Fitting a minibinder to subunit F of a V-type ATP synthase

Aliphatic and aromatic side chains offer a binder few directional interactions, and this site spread them over helix, strands and loops, with charged residues among them. It belonged to V-type ATP synthase subunit F from Acholeplasmataceae.

Target sequence: MAKVDIVAIAEDDTVLLFNAIGIKTYTIKEKVALEKKIAELALEKCKIIYLSESLYELVPEVIEKYELESYPIIIPLPLKETKESVGIKQIKKNVEKAIGFDIL

Starting minibinder, 77 residues: MTLEEFAKLSEREQESYVKELFEKYGVEDAEFIKYVTILSIMALKSEDEEKREFIFRVLRNAPQYSPYELKEIFENL

Folding the sequences together gives this model.
Amino acid sequence: MAKVDIVAIAEDDTVLLFNAIGIKTYTIKEKVALEKKIAELALEKCKIIYLSESLYELVPEVIEKYELESYPIIIPLPLKETKESVGIKQIKKNVEKAIGFDIL
Amino acid sequence: MTLEEFAKLSEREQESYVKELFEKYGVEDAEFIKYVTILSIMALKSEDEEKREFIFRVLRNAPQYSPYELKEIFENL
């Protein structure tokens, strides 16, 4: 088992679902904050960063910078909320209450 | 569960868990996310550097692939 260095980042709380399998998550909406977080993760030797598609498109220069490097591997994911966005907000509340326990 | 615990599951168990998780909560492309996640764990666990590098090359280009194509890649590793 390699060191755990998978992180998932999206603009909304859909990304919290990754906590169910132990992947660290960040919710970030702003380009500069995203760029800083990715640089921080690279300095910490993070290996894999999942970005929602919208965030991936927000930082094309960052994607290009790491394309030729070994790590981090930056991967776009389609983390779009469905028409059941109310349900995802309910999941967010439940996750916050269940942090000391398993995610529903 | 922790990532370490998830990584110890069989590949079929990993598939089922991620698929059910993202489908249950209404994420539209759950099948795509499932294969990206499983391939990521496979690459991180692999002692075979050529296999790991191949998987990472696929993952860097993940948007080029349908879930069917990712499934075929996964099954042929």

All structures and outcomes described here were computed, and none was measured in an experiment. At each step, a script made substitutions in the template, meaning the best binder so far, and the variant was compared with it.

The first step combined F32→H and I41→Q in binder helix 3, where F32 rested on target P78 and I41 grazed target I6. Predicted affinity fell sharply. Both contacts survived, but the pose shifted, separating binder L21 from target L17 and binder Y25 from target I91. Added polarity at either position may have unsettled the helix.

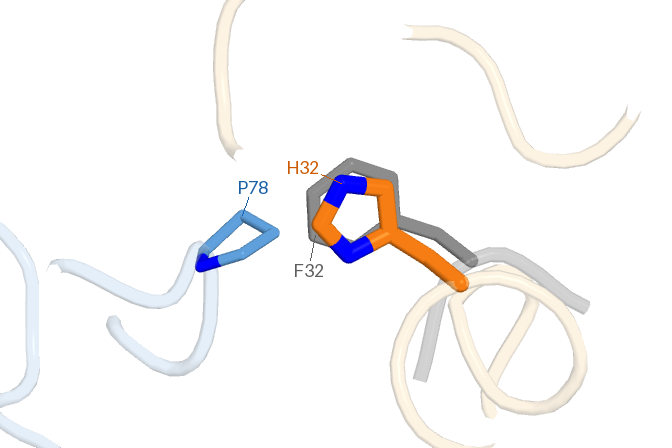
F32→H beside target P78, with the old binder laid onto the new pose, the old side chain gray, the new one orange and target residues blue. In every panel, a dashed line is a polar contact in that particular model; a bond that most other predictions lack is treated as absent in the text.

Step 2 paired T37→I with S40→M. T37 lightly touched target F18, I21 and Y50, and S40 hydrogen-bonded to that tyrosine. The calculation strongly disfavored the pair and gave no reliable pose. Replacing the serine hydroxyl with a long side chain was a plausible cause, although neither substitution was isolated.

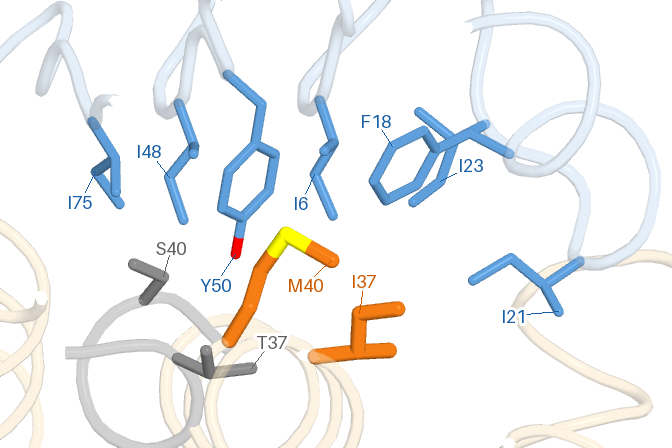
S40→M and T37→I among target F18, I21, I48 and Y50.

In step 3, L44→K replaced a helix 3 leucine lying against target I6, K47 and I48. The variant ranked far worse and could not be placed with confidence. Lysine probably brought a positive charge too close to the isoleucines and the target's own lysine.

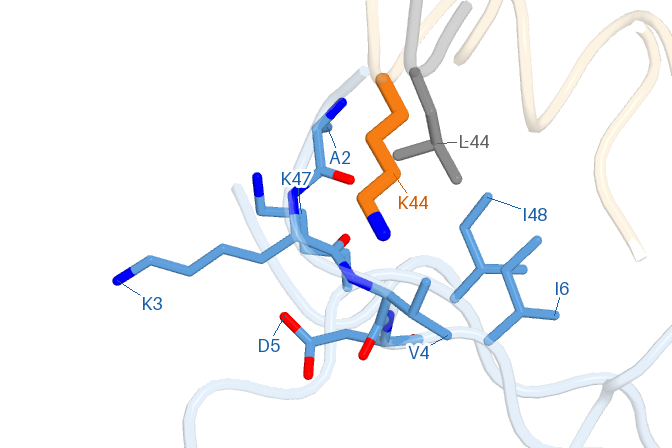
L44→K laid onto the template's pose, near target I6, K47 and I48.

Step 4 introduced I33→L in helix 3 and L59→F, R60→Q and A62→I in helix 4. The original residues met target F18, I75, I73 and, marginally, I75, respectively. Predicted affinity dropped steeply. No dependable pose emerged, so crowding around target I75 by the larger side chains remained a conjecture.

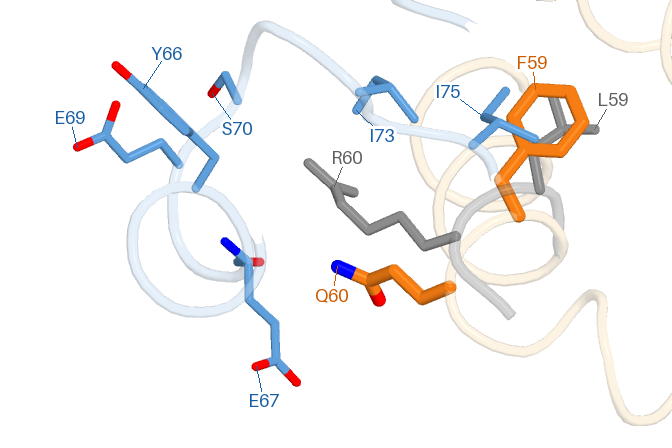
R60→Q and L59→F laid onto the template's pose, near target S70, I73 and I75.

Step 5 joined K24→E and Y25→L in helix 2 with L59→F and R60→L. K24 had no lasting contact, Y25 met target L17 and I91, and L59 and R60 covered target I75 and I73. This set ranked far worse, with an uncertain pose. Sharing L59→F and the loss of arginine with the preceding variant, it cast suspicion on both without isolating either.

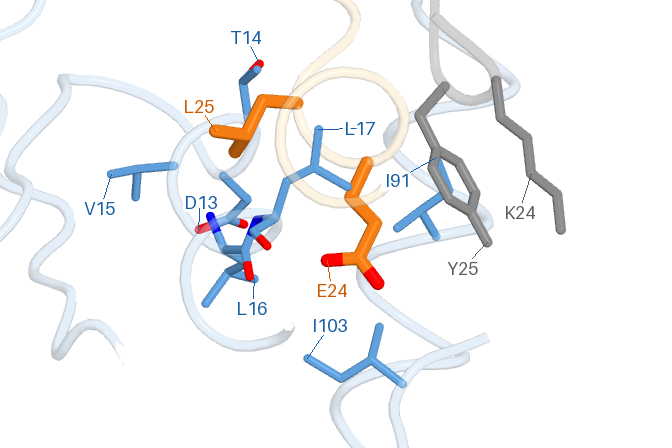
Y25→L and K24→E laid onto the template's pose, near target L17 and I91.

Step 6 made I33→T and T37→I, where I33 lay against target F18 and T37 only brushed target F18, I21 and Y50. Predicted affinity rose, and the variant became the template. I37 engaged all three residues fully, T33 kept target F18 and added L77, and binder V36 reached target I75. Isoleucine plausibly filled a nonpolar hollow better than threonine, though the credit belonged to the pair. The result also made S40→M the likelier culprit in step 2.

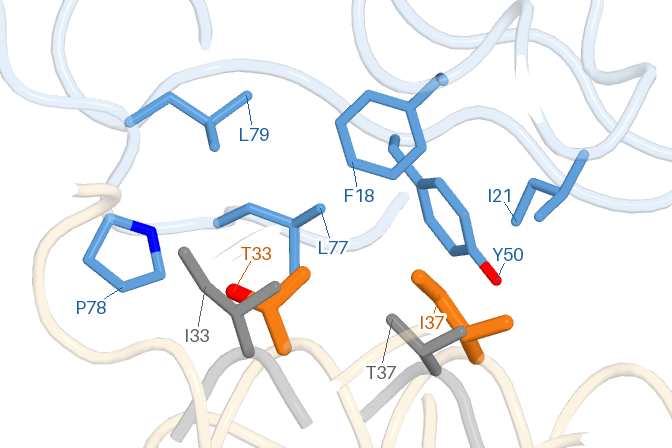
I33→T and T37→I with target F18, I21, Y50 and L77.

In step 7, S40→V changed only the serine bonded to target Y50. It was strongly disfavored by the calculation, which found no convincing placement. Like methionine, valine is bulkier and lacks a hydroxyl, suggesting that this position needed the hydrogen bond, a small side chain, or both.

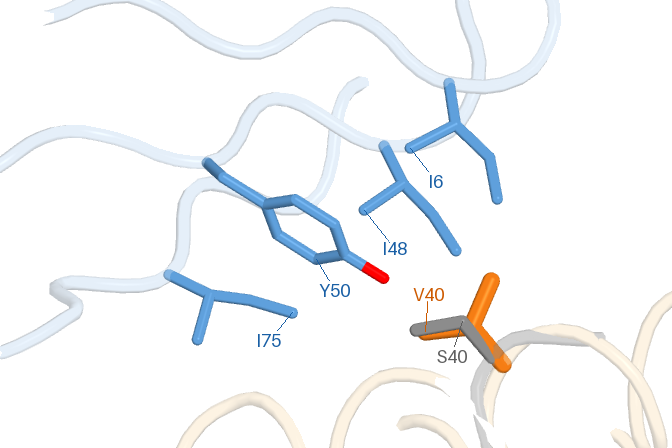
S40→V laid onto the template's pose, near target I48, Y50 and I75.

Step 8 applied P63→Q to a helix 4 proline resting on target P76. Predicted affinity was essentially unchanged, and the template was retained. Glutamine made the same contact, which apparently did not require a ring.

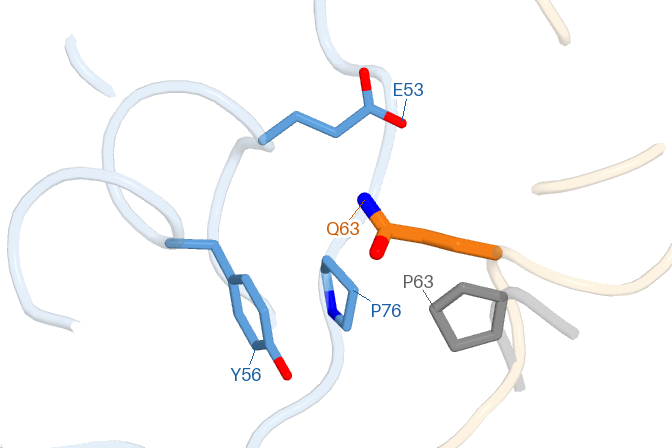
P63→Q with target E53, Y56 and P76.

In step 9, E28→P altered the loop between helices 2 and 3, where the glutamate skimmed target P78 and K80. The calculation favored this substitution, and it was carried forward. P28 settled against target L79 and K80, although binder Y25 lost target I91. Proline may have stiffened the loop while supplying a nonpolar surface.

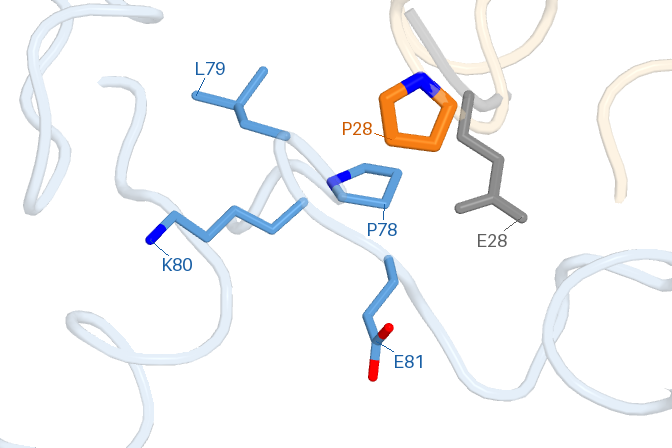
E28→P beside target P78, L79, K80 and E81.

Step 10 combined V27→M in that loop with I41→V, A43→G and L44→I. V27 grazed target L17, I41 grazed target I6, A43 had no regular partner, and L44 met target I6, K47 and I48. The variant ranked better and became the template. M27 reached target L79, I44 met target D5, I6 and I48, and V41 and G43 remained peripheral. Binder Y17 gained contact with target A20, and binder L21 and F22 with target I21, while binder R60 lost a hydrogen bond to the target E69 backbone. Broader nonpolar contact probably helped, but no single substitution could be credited.

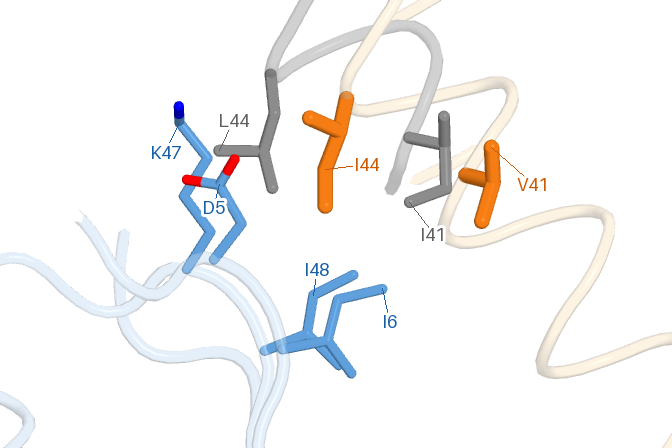
L44→I and I41→V with target D5, I6, K47 and I48.

Step 11 comprised L21→N, I44→T, R60→K and P63→V. L21 touched target L17, A20 and I21; I44 touched target D5, I6 and I48; R60 met target I73 and the S70 backbone; and P63 met target P76. A large fall in predicted affinity followed. N21 kept only glancing contacts and T44 lost target I48, whereas K60 kept target I73 and bonded to the E67 and E69 backbone, and V63 kept target P76. Lost hydrophobic contact at binder positions 21 and 44 seemed the likeliest explanation.

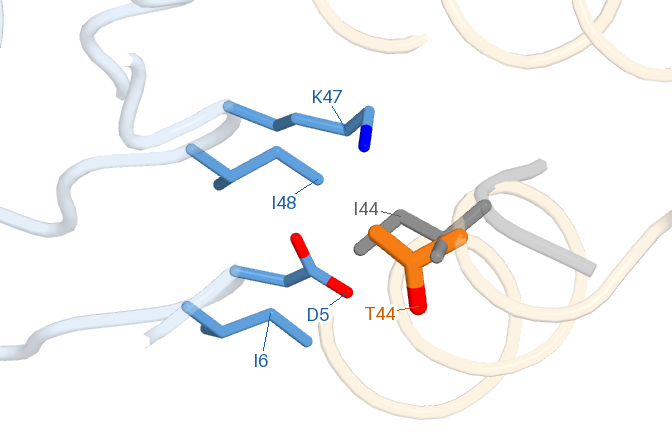
I44→T with target D5, I6, K47 and I48.

In step 12, V36→K replaced a helix 3 valine set among target Y50, I75 and L77. The variant ranked far worse. Lysine retained target I75 and L77 and formed backbone-mediated hydrogen bonds with target Y50 and P76, but these presumably could not repay the cost of burying a charge.

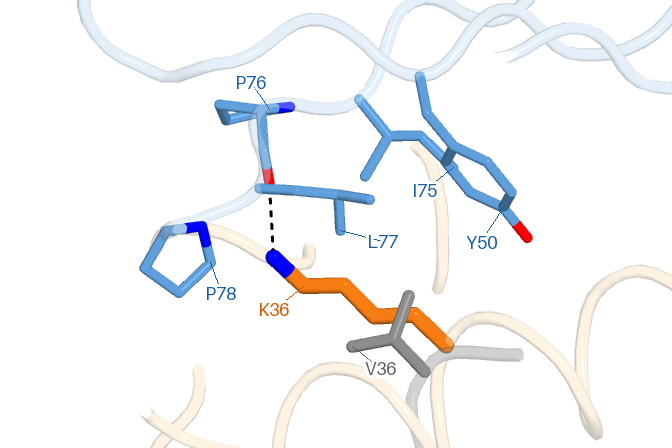
V36→K among target Y50, I75, P76 and L77.

Step 13 made L3→F in helix 1, where leucine contacted target I6 and G22. The two designs ranked about equally, so leucine stayed. Phenylalanine added target I23, while binder Y17 lost target A20 and binder L21 lost target I21, perhaps cancelling the gain.

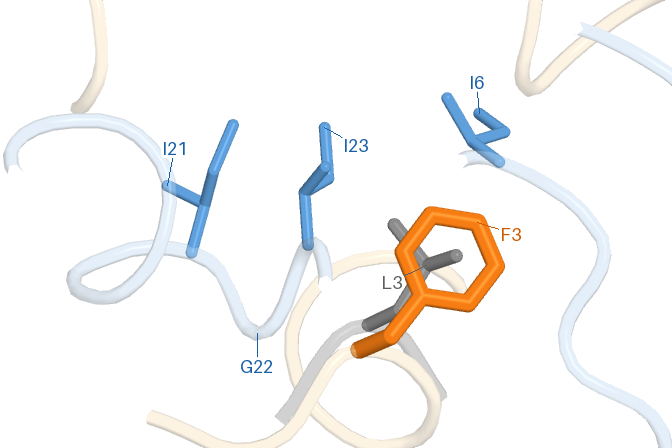
L3→F near target I6, G22 and I23, with the old binder laid onto the new pose.

In step 14, V41→A shortened a side chain in marginal contact with target I6. Predicted affinity fell greatly. That faint contact persisted and explained little. Elsewhere, binder L3 gained a backbone hydrogen bond to target I21, but binder L3, F22 and T33 lost target G22, I21 and F18, respectively. A branched nonpolar residue here may have supported the binder's own fold.

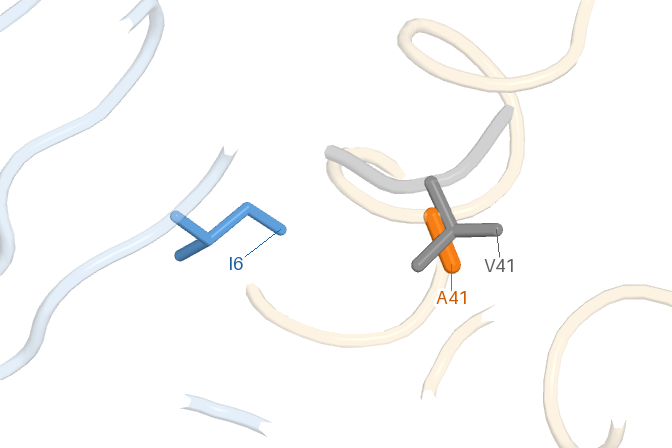
V41→A beside target I6.

Step 15 tried F32→L at the phenylalanine resting on target P78. The calculation disfavored it heavily. Leucine still met the proline and binder R60 regained the target E69 backbone, but binder P28 lost target L79 and binder T33 lost target L77. A large nonpolar ring probably suited the proline and braced the neighboring contacts, consistent with the earlier histidine variant.

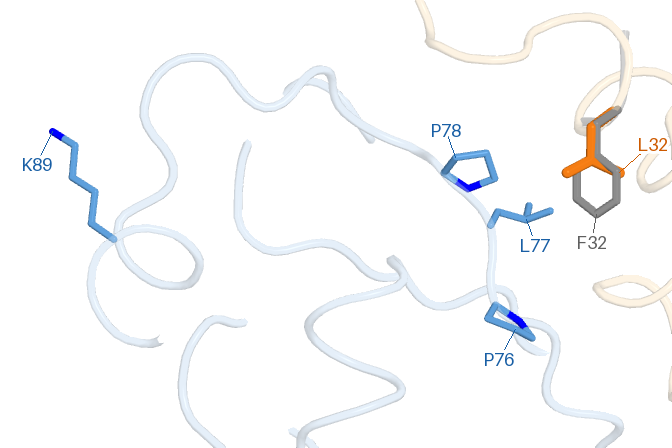
F32→L with target P76, L77 and P78.

Step 16 paired M1→L with P63→V. The M1 backbone hydrogen-bonded to the backbone of target A20 and G22, and P63 lay on target P76. The variant ranked worse. All these interactions remained, so the contacts did not explain the decline.

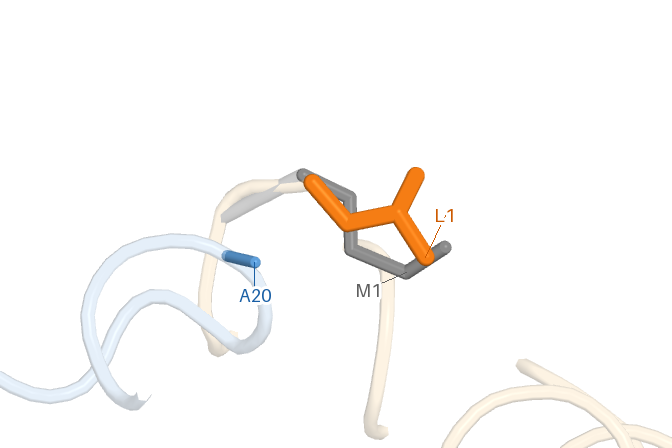
M1→L beside target A20.

In step 17, I37→K replaced the isoleucine now surrounded by target F18, I21, I23 and Y50. Predicted affinity fell far below the template's, and no trustworthy pose was found. This largely nonpolar hollow probably could not accommodate a charge.

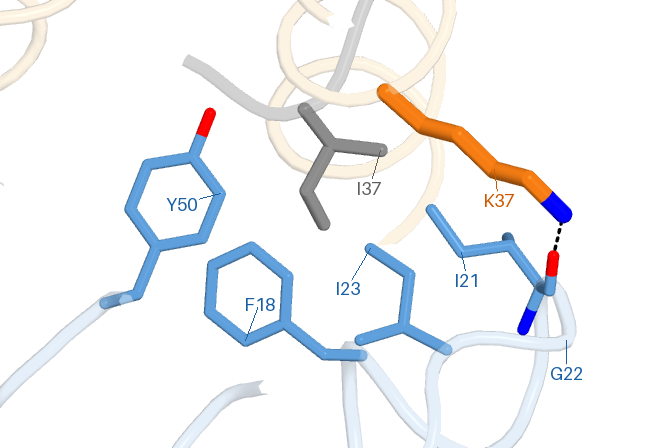
I37→K with target F18, I21, I23 and Y50.

Step 18 combined R52→T in helix 4 with Y65→E in a loop. R52 brushed target Y71, and Y65 had no persistent contact. The pair was strongly disfavored by the calculation. Neither new residue touched the target consistently, leaving the result unexplained by contacts; altered folding or a more negative binder charge were possibilities.

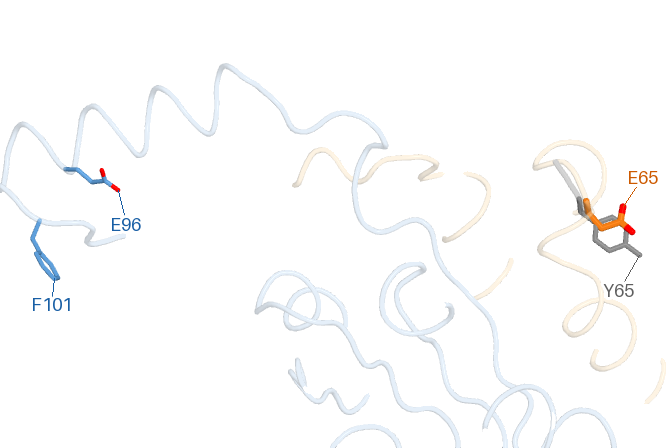
Y65→E with target E96 and F101.

The best design was therefore the template from step 10, carrying V27→M, E28→P, I33→T, T37→I, I41→V, A43→G and L44→I. It ranked far better than the starting binder, and its interface was predicted with confidence.

Final sequence: MTLEEFAKLSEREQESYVKELFEKYGMPDAEFTKYVIILSVMGIKSEDEEKREFIFRVLRNAPQYSPYELKEIFENL

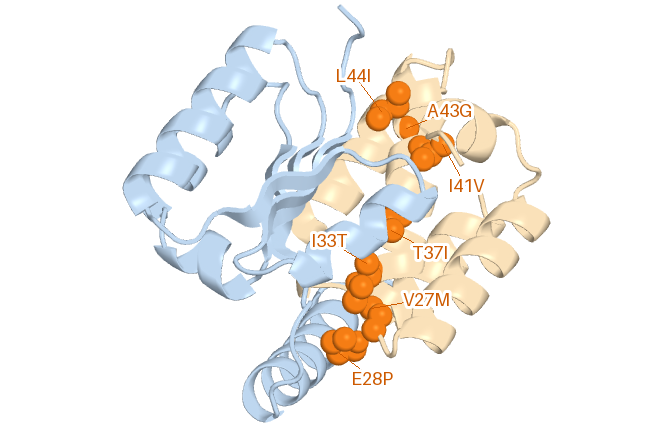
The whole final complex, with the target pale blue, the binder pale orange and side chains that differ from the start as orange spheres.

The predictions favored an interface carried by binder helix 3: phenylalanine at 32 against target P78, branched nonpolar residues at 36 and 37 around target Y50, serine at 40 hydrogen-bonding to that tyrosine, and leucine or isoleucine at 44 over target I6 and I48. They also favored proline at 28 beside target L79 and K80 and, within combined substitutions, methionine at 27 and threonine at 33. Binder L21 and F22 covered target L17 and I21, while binder F56, L59 and R60 covered target I73 and I75. Phenylalanine at 3 and glutamine at 63 were tolerated without benefit. The clearest changes to avoid, by these calculations, were lysine at 36, 37 or 44, a bulkier nonpolar residue at 40, leucine at 32, and alanine at 41, even though that position scarcely reached the target.